Changing a nanobody against a DUF3175 domain-containing protein

The target, a DUF3175 domain-containing protein: MDLEPGVFIGTDPRKIALSLKHSADSSYRCKAGPFVSAMAMLNFYINRAGKHLSVQQREILEKAKDELRKLYGK

The starting nanobody binder, numbered sequentially along the chain: QVQLQESGGGLVQAGGSLRLSCAASGSISSDSANGWYRQAPGKQRELLASIGPGNLTFYADSVKDRFTISRDNAKNTVYLQINSLKPEDTAVYYCNSEMPRADGGGYDYWGQGTQVTVSS

Predicted structure:
Amino acid sequence: MDLEPGVFIGTDPRKIALSLKHSADSSYRCKAGPFVSAMAMLNFYINRAGKHLSVQQREILEKAKDELRKLYGK
Amino acid sequence: QVQLQESGGGLVQAGGSLRLSCAASGSISSDSANGWYRQAPGKQRELLASIGPGNLTFYADSVKDRFTISRDNAKNTVYLQINSLKPEDTAVYYCNSEMPRADGGGYDYWGQGTQVTVSS
């Protein structure tokens, strides 16, 4: 699964979610399905970058979770 | 269930290098997160490196330029290359595997650890 460079440092939650959706949908090796894979990438980044994220970037990434749910009909 | 076993530890002189391996008994998928931790006697376990979905990697600041995490999902193995070793790197090194879920939950699996001892 190939991620766009700098996907997690963007400031538009919907663009982040669209990029993650594109990456997950393009992967034919995605065993858990594209939504779970995209959400897992986002959760992993937030959890590991956590204390190094600004308050603003963390909020953007949390909103990206909501946008991702909308894009997959969740 | 996933069982993890570390190997590659041992005694090494300062300035030396080791490659730690973590073999998994179950499949490591591209959706999982894997990490390497260490714990010195009397200290808290500390995260050194993580590799996750999309092969995203993260390193603790203290090891960023010296340690490299990688994995080979076909071999169900996670690696940690540890270079320019110092006596303060002496610790038990643990690998971990986390199977994240869409709801933010997950399951953690831990190995038994491998000892790394760095002599001056």
């Amino acid at each position: 699964m190939d991620l766009e460079p700098g996907v997690f440092i963007g400031t538009d939650p919907r663009k982040i979610a669209l990029s993650l959706k594109h990456s997950a949908d393009s992967s034919y090796r995605c065993k858990a399905g594209p939504f779970v894979s995209a959400m897992a990438m986002l959760n992993f980044y937030i959890n590991r970058a956590g204390k190094h994220l600004s308050v603003q970037q963390r909020e953007i990434l949390e909103k990206a979770k909501d946008e991702l749910r909308k894009l997959y009909g969740k | 269930q996933v069982q993890l076993q570390e190997s590659g530890g041992g005694l090494v002189q300062a300035g030396g290098s080791l490659r730690l391996s973590c073999a998994a008994s179950g499949s490591i998928s591209s959706d999982s997160a894997n990490g390497w931790y260490r714990q010195a006697p009397g200290k808290q376990r500390e995260l050194l490196a993580s590799i996750g979905p999309g092969n995203l990697t993260f390193y603790a600041d203290s090891v960023k330029d010296r340690f490299t995490i990688s994995r080979d999902n076909a071999k169900n193995t996670v690696y940690l290359q540890i270079n320019s070793l110092k006596p303060e790197d002496t610790a038990v090194y643990y690998c971990n595997s986390e199977m994240p879920r869409a709801d933010g939950g997950g399951y953690d699996y831990w190995g038994q650890g491998t000892q790394v001892t760095v002599s001056s």

All structures and binding effects here are computed estimates, not measurements, and would need testing in the laboratory.

The first design makes P53F+L56Y in CDR2 of the starting binder, our initial template. P53 rests against target A40, M41 and F44, and L56 against target L3, F8, F44 and Y45. The predicted effect is negative. No reliable pose emerges, perhaps because the aromatic rings crowd an already occupied surface. The template, always the best design so far, stays unchanged.

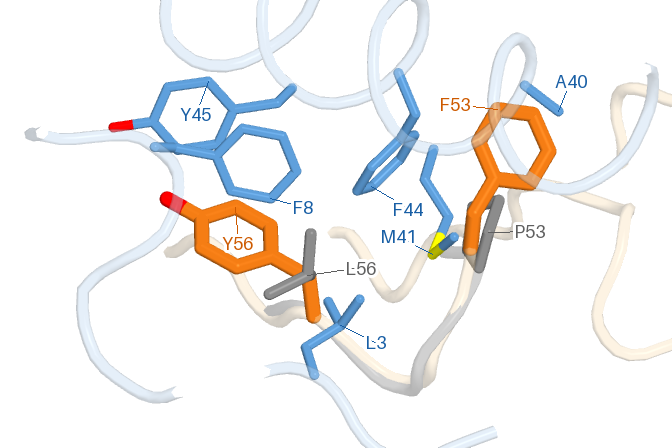
P53F+L56Y overlaid on the template's pose near target F8, M41 and F44, with old side chains gray, new ones orange and target residues blue. In every panel, a dashed line is a polar contact in that particular model; only those that persist from model to model count as bonds in the text.

Next comes G52M+G106S. In CDR2, G52 only grazes target F44, while G106 in CDR3 has no steady contact. The predicted effect is strongly positive, and this becomes the template. M52 lies against target F8, M41, Y45 and F44, and S106 remains out of steady contact. The pose shifts, bringing binder E98 and P100 onto F44. Methionine plausibly fills hydrophobic space that glycine left empty, though the two changes are not tested separately.

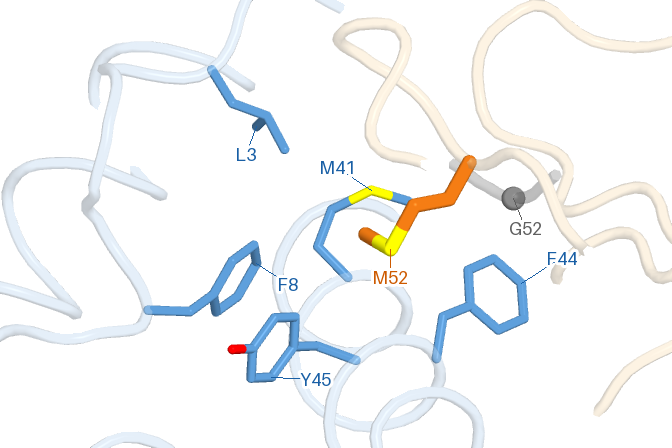
G52M with target L3, F8, M41, F44 and Y45.

E98W+P100F alters CDR3, where E98 touches target F44 and forms a salt bridge with target R48, and P100 sits against target A40 and F44. Here the predicted effect is strongly negative, and the template stays. The complex cannot be placed confidently. Losing the arginine's charge partner could be responsible, as could forcing in bulky rings.

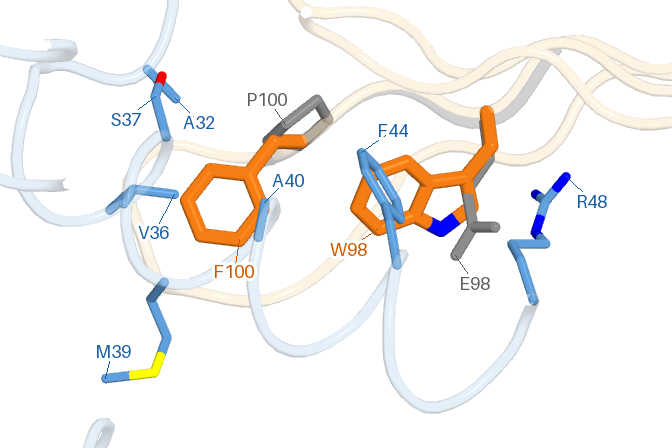
E98W+P100F overlaid on the template's pose, with target A40, F44 and R48.

In CDR1, D31S replaces an aspartate that contacts and hydrogen-bonds to target S37. This single change has a strongly negative predicted effect and is dropped. S31 merely brushes target S37 and F44, and binder P100 loses F44. Serine is shorter and uncharged, so it probably cannot supply the same polar anchor.

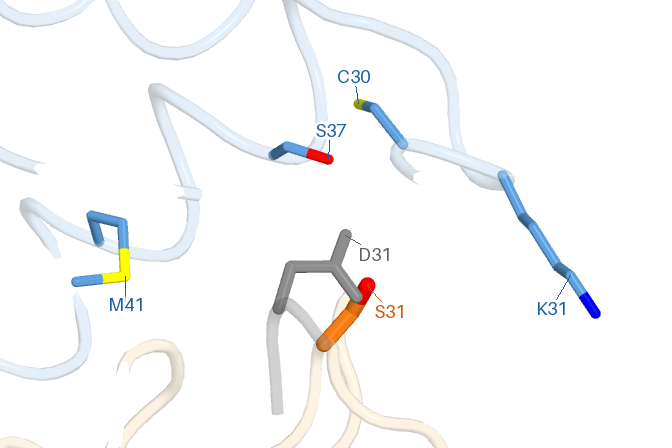
D31S with target C30, K31, S37 and M41.

F58A removes a ring, at the end of CDR2, that covers target Y45, R48 and A49. The predicted effect is negative, so F58 stays. Alanine hardly reaches R48 and A49, and binder M52 loses target F8. Other contacts form, but they apparently do not replace the broad nonpolar face of phenylalanine.

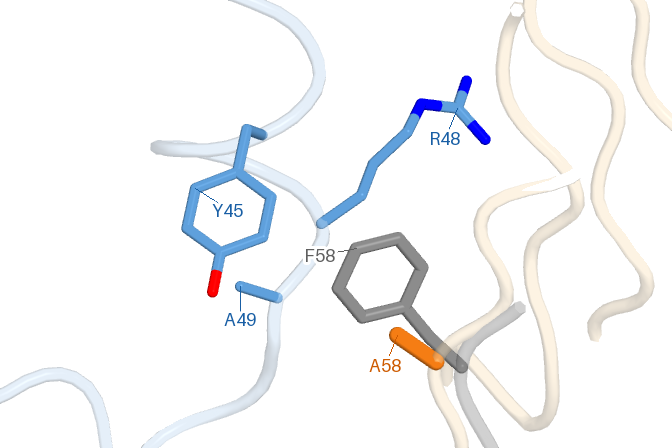
F58A with target Y45, R48 and A49.

P53S changes the CDR2 proline, which in this template leans on target M41. The predicted effect is strongly negative, and the change is discarded. With no dependable pose to inspect, we can only infer why: proline offers a compact nonpolar surface and restricts the loop's backbone, and serine does neither.

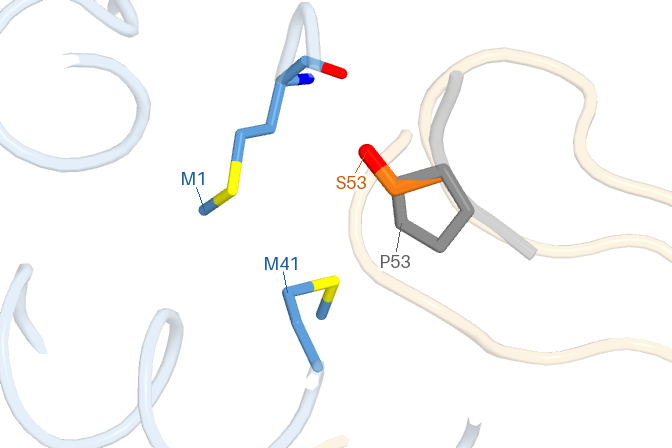
P53S overlaid on the template's pose, with target M1 and M41.

P53I+F58L puts aliphatic side chains where the proline meets target M41 and the phenylalanine meets target Y45, R48 and A49. The pair has a strongly negative predicted effect, leaving the template as it is. No trustworthy pose is found. Both positions remain hydrophobic, which suggests that shape matters at one or both.

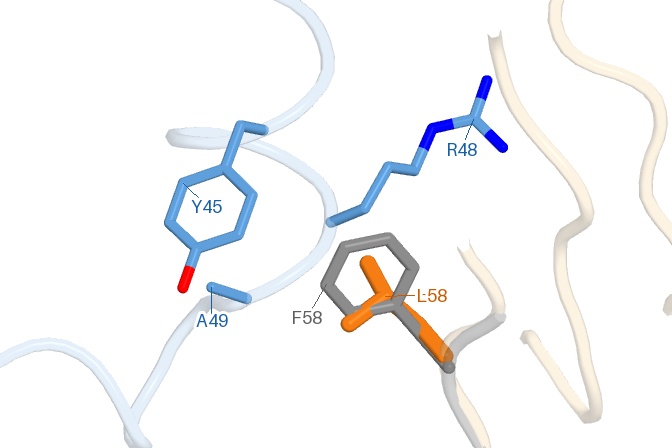
F58L overlaid on the template's pose, with target Y45, R48 and A49.

M99S changes a CDR3 residue that has no steady contact with the target. Its predicted effect is positive, and the design becomes the template. S99 makes no steady contact either, but in CDR1, S29 gains target K31 and D31 gains target C30. The local contacts do not explain the result; an indirect influence on loop shape is possible.

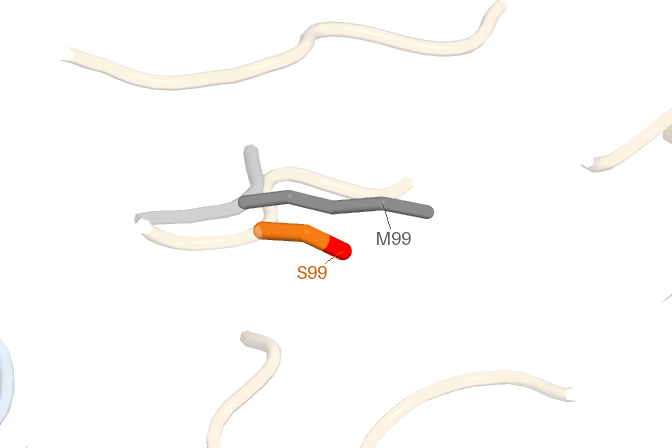
M99S, with no target residue close enough to be drawn.

S50T+G54F acts on CDR2, where S50 touches and hydrogen-bonds to target R48 and G54 skims target M1 and L3. The predicted effect is strongly negative, so neither is kept. T50 preserves the R48 interactions, and F54 reaches target D2, L3, S23, S27 and M41. However, binder S29 loses target K31, and binder S30 loses a backbone hydrogen bond to target M1. The new packing may come at the expense of CDR1's fit.

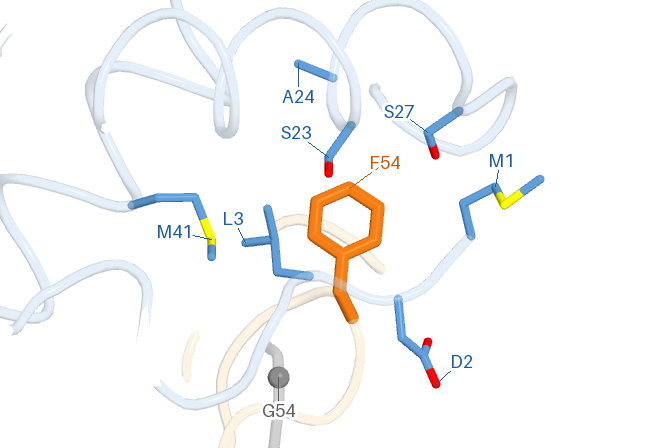
G54F with target M1, D2, L3, S23, S27 and M41.

In M52K+F58L, the methionine being replaced contacts target F8, M41, F44 and Y45, and the phenylalanine contacts target Y45, R48 and A49. For this design the predicted effect is strongly negative, and the template is retained. The pose is unresolved. Burying lysine's charge among hydrophobic residues is probably costly, although the lost ring at 58 may contribute.

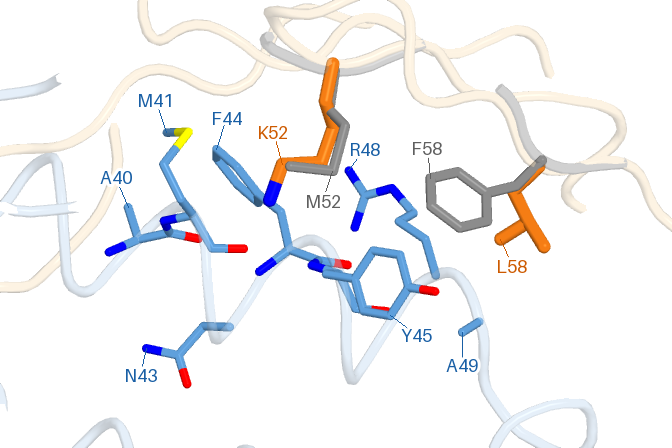
M52K+F58L overlaid on the template's pose, with target M41, F44, Y45 and R48.

S27Y+G54V changes a CDR1 serine with a backbone hydrogen bond to target K31, along with the glycine lightly touching target M1 and L3. The predicted effect is strongly negative, and both are set aside. In a shifted pose, V54 meets L3, but Y27 scarcely touches K31 and binder S29, S30 and D31 lose contacts. Either the larger residue at 27 or the less flexible one at 54 could be displacing CDR1.

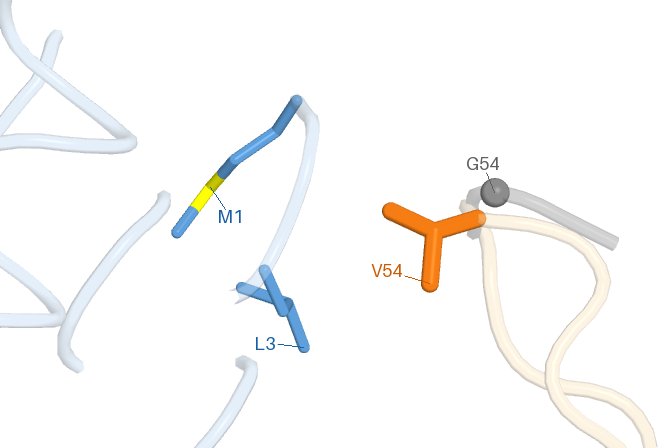
G54V with target M1 and L3, the old binder overlaid on the new pose.

F58V exchanges the ring against target Y45, R48 and A49 for a short, branched side chain. A negative predicted effect keeps F58 in the template. Valine still contacts Y45 and R48 but misses A49, and binder M52 loses target F8, as it did with alanine at 58. The full ring seems to both cover this patch and help seat CDR2.

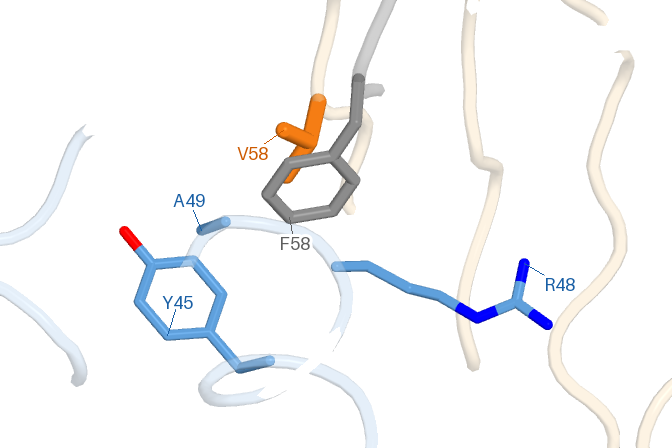
F58V with target Y45, R48 and A49.

S27N+P100A pairs a change at the serine bonded to target K31 with one at the proline against target A40 and F44. Together they have a strongly negative predicted effect and are not carried forward. N27 has no steady contact, and A100 only grazes target V36, A40 and F44. Weaker anchoring of both CDR1 and CDR3 is a likely reason, but their shares cannot be separated.

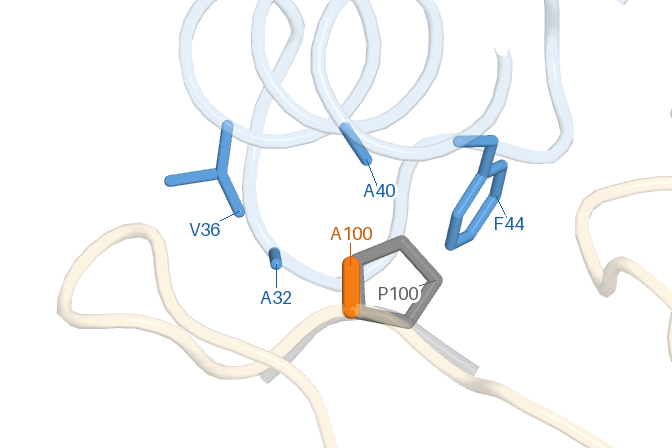
P100A with target A32, V36, A40 and F44.

S32P+G54N changes residues with only glancing contacts: S32 in CDR1 with target F44, and G54 with target M1 and L3. The predicted effect is strongly negative, and the template stands. P32 remains marginal and N54 meets target M41, while binder S29, S30 and D31 lose contacts. Proline may constrain CDR1, or the CDR2 turn may need glycine's backbone freedom.

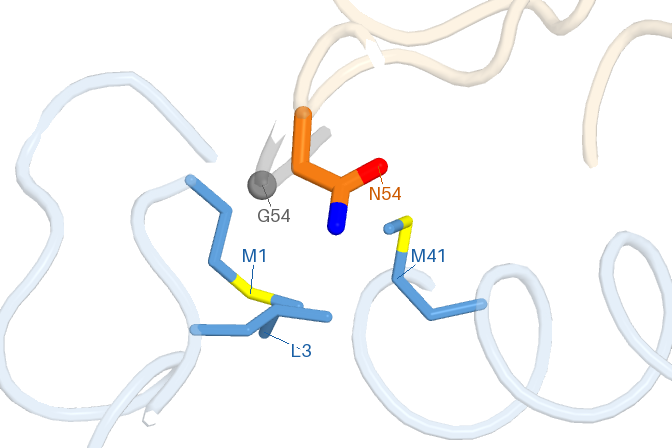
G54N with target M1, L3 and M41.

S50D+E98Y rearranges the partners of target R48. Binder S50 hydrogen-bonds to it, and binder E98 forms a salt bridge with it while touching target F44. The predicted effect is strongly negative, so both original residues remain. No convincing pose results. An acid at 50 apparently cannot stand in for the one at 98, though poor fit of either new side chain could also explain this.

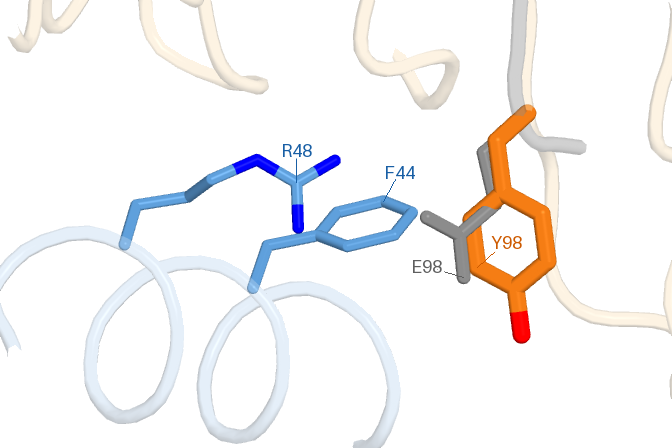
E98Y overlaid on the template's pose, with target F44 and R48.

I28K+M52F changes a CDR1 isoleucine without steady contact and the methionine against target F8, M41, F44 and Y45. The predicted effect is positive, making this the template. K28 has no steady contact, while F52 lies against target L3, F44 and Y45. Binder D31 gives up its hydrogen bond to target S37 for one to the backbone of target M1 and a salt bridge with target R29. Aromatic packing and this new charge pair may both help, but neither change is isolated.

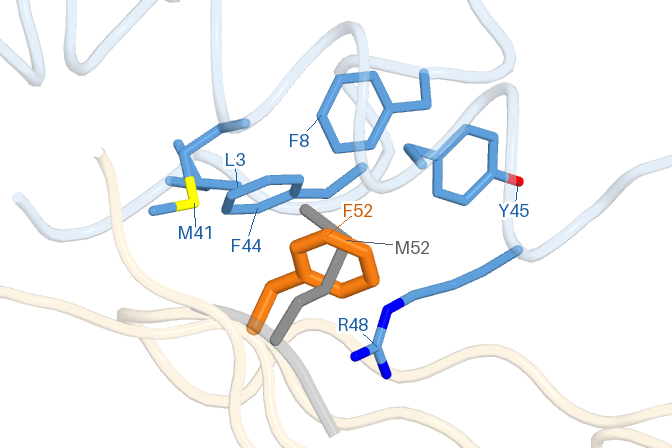
M52F with target L3, F8, M41, F44, Y45 and R48.

A33N replaces a small CDR1 side chain that sits against target F44. The change has a strongly negative predicted effect and is not kept. The pose becomes uncertain. Asparagine is larger and polar, so it probably fits badly against the ring, where its amide would struggle to find hydrogen-bond partners.

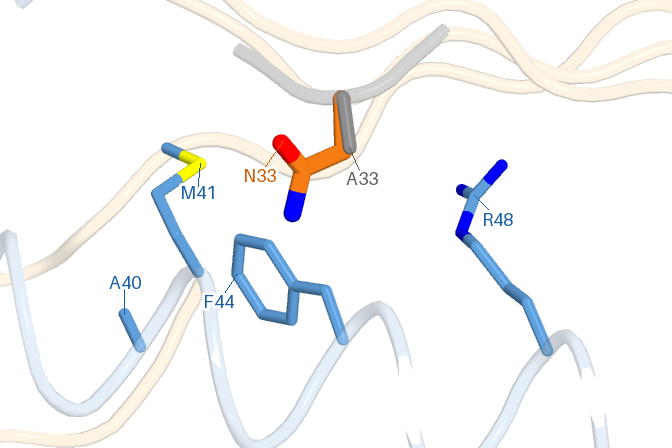
A33N overlaid on the template's pose, with target A40, M41, F44 and R48.

In S29A+P53F, the CDR1 serine lightly touches target R29 and K31, while the proline contacts target M41 and shares a backbone hydrogen bond with target L3. The predicted effect is strongly negative, and the template is unchanged. A29 has no steady contact. F53 meets target S23 and M41 but lacks the bond to L3, and binder F52 and D31 lose their links to target L3 and M1, respectively. The ring may push the start of the target chain away, although S29A could contribute.

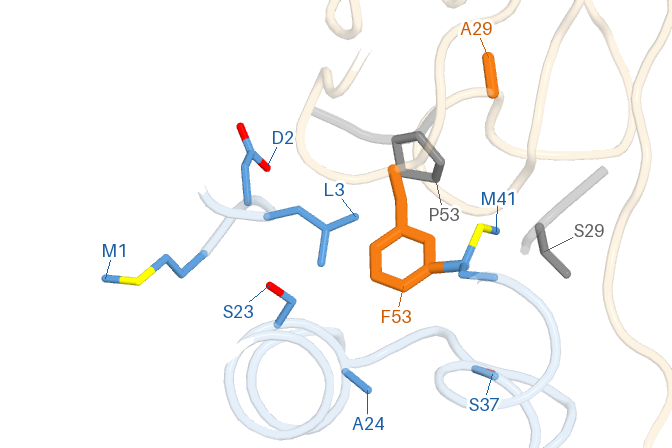
S29A+P53F with target M1, L3, S23 and M41.

The best design overall is the template carrying I28K+G52F+M99S+G106S. Relative to the start its predicted effect is strongly positive, and its interface is modelled with confidence.

Its sequence: QVQLQESGGGLVQAGGSLRLSCAASGSKSSDSANGWYRQAPGKQRELLASIFPGNLTFYADSVKDRFTISRDNAKNTVYLQINSLKPEDTAVYYCNSESPRADGGSYDYWGQGTQVTVSS

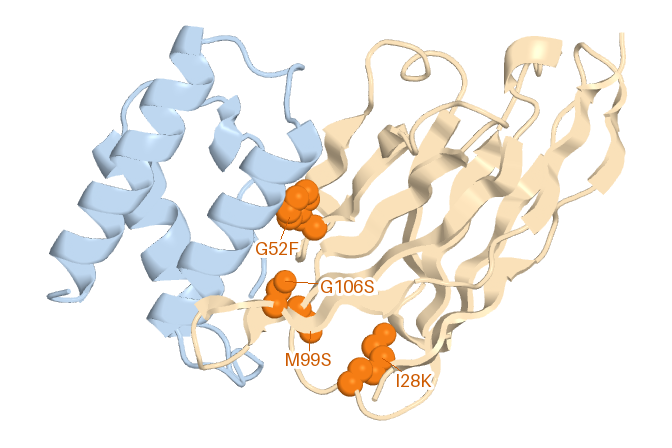
The whole final complex, with the target pale blue, the binder pale orange and side chains that differ from the start as orange spheres.

The predictions favor a binder that covers the target's hydrophobic helical surface around M41, F44 and Y45, together with nearby L3 and F8. Binder position 52 suits a large nonpolar residue, methionine or phenylalanine. F58 supplies a ring against target Y45, A49 and H52, and L56 covers target L3 and F8. Around them, compact side chains are favored: A33 against target F44, P53 against target M41, and P100 against target S37, A40 and M41.

They also favor acidic partners for the target's arginines. Binder E98 pairs with R48, supported by hydrogen bonds from binder S50 and N96, and binder D31 pairs with R29. Away from direct contact, serine is preferred to methionine at 99.

The clearest things to avoid, each tested alone, are shrinking F58, putting serine at 31 or 53, and putting asparagine at 33. Lysine at 52, aromatics at 53, 98 or 100, and replacements for G54 also look unfavorable, but the evidence is weaker because each came with another change.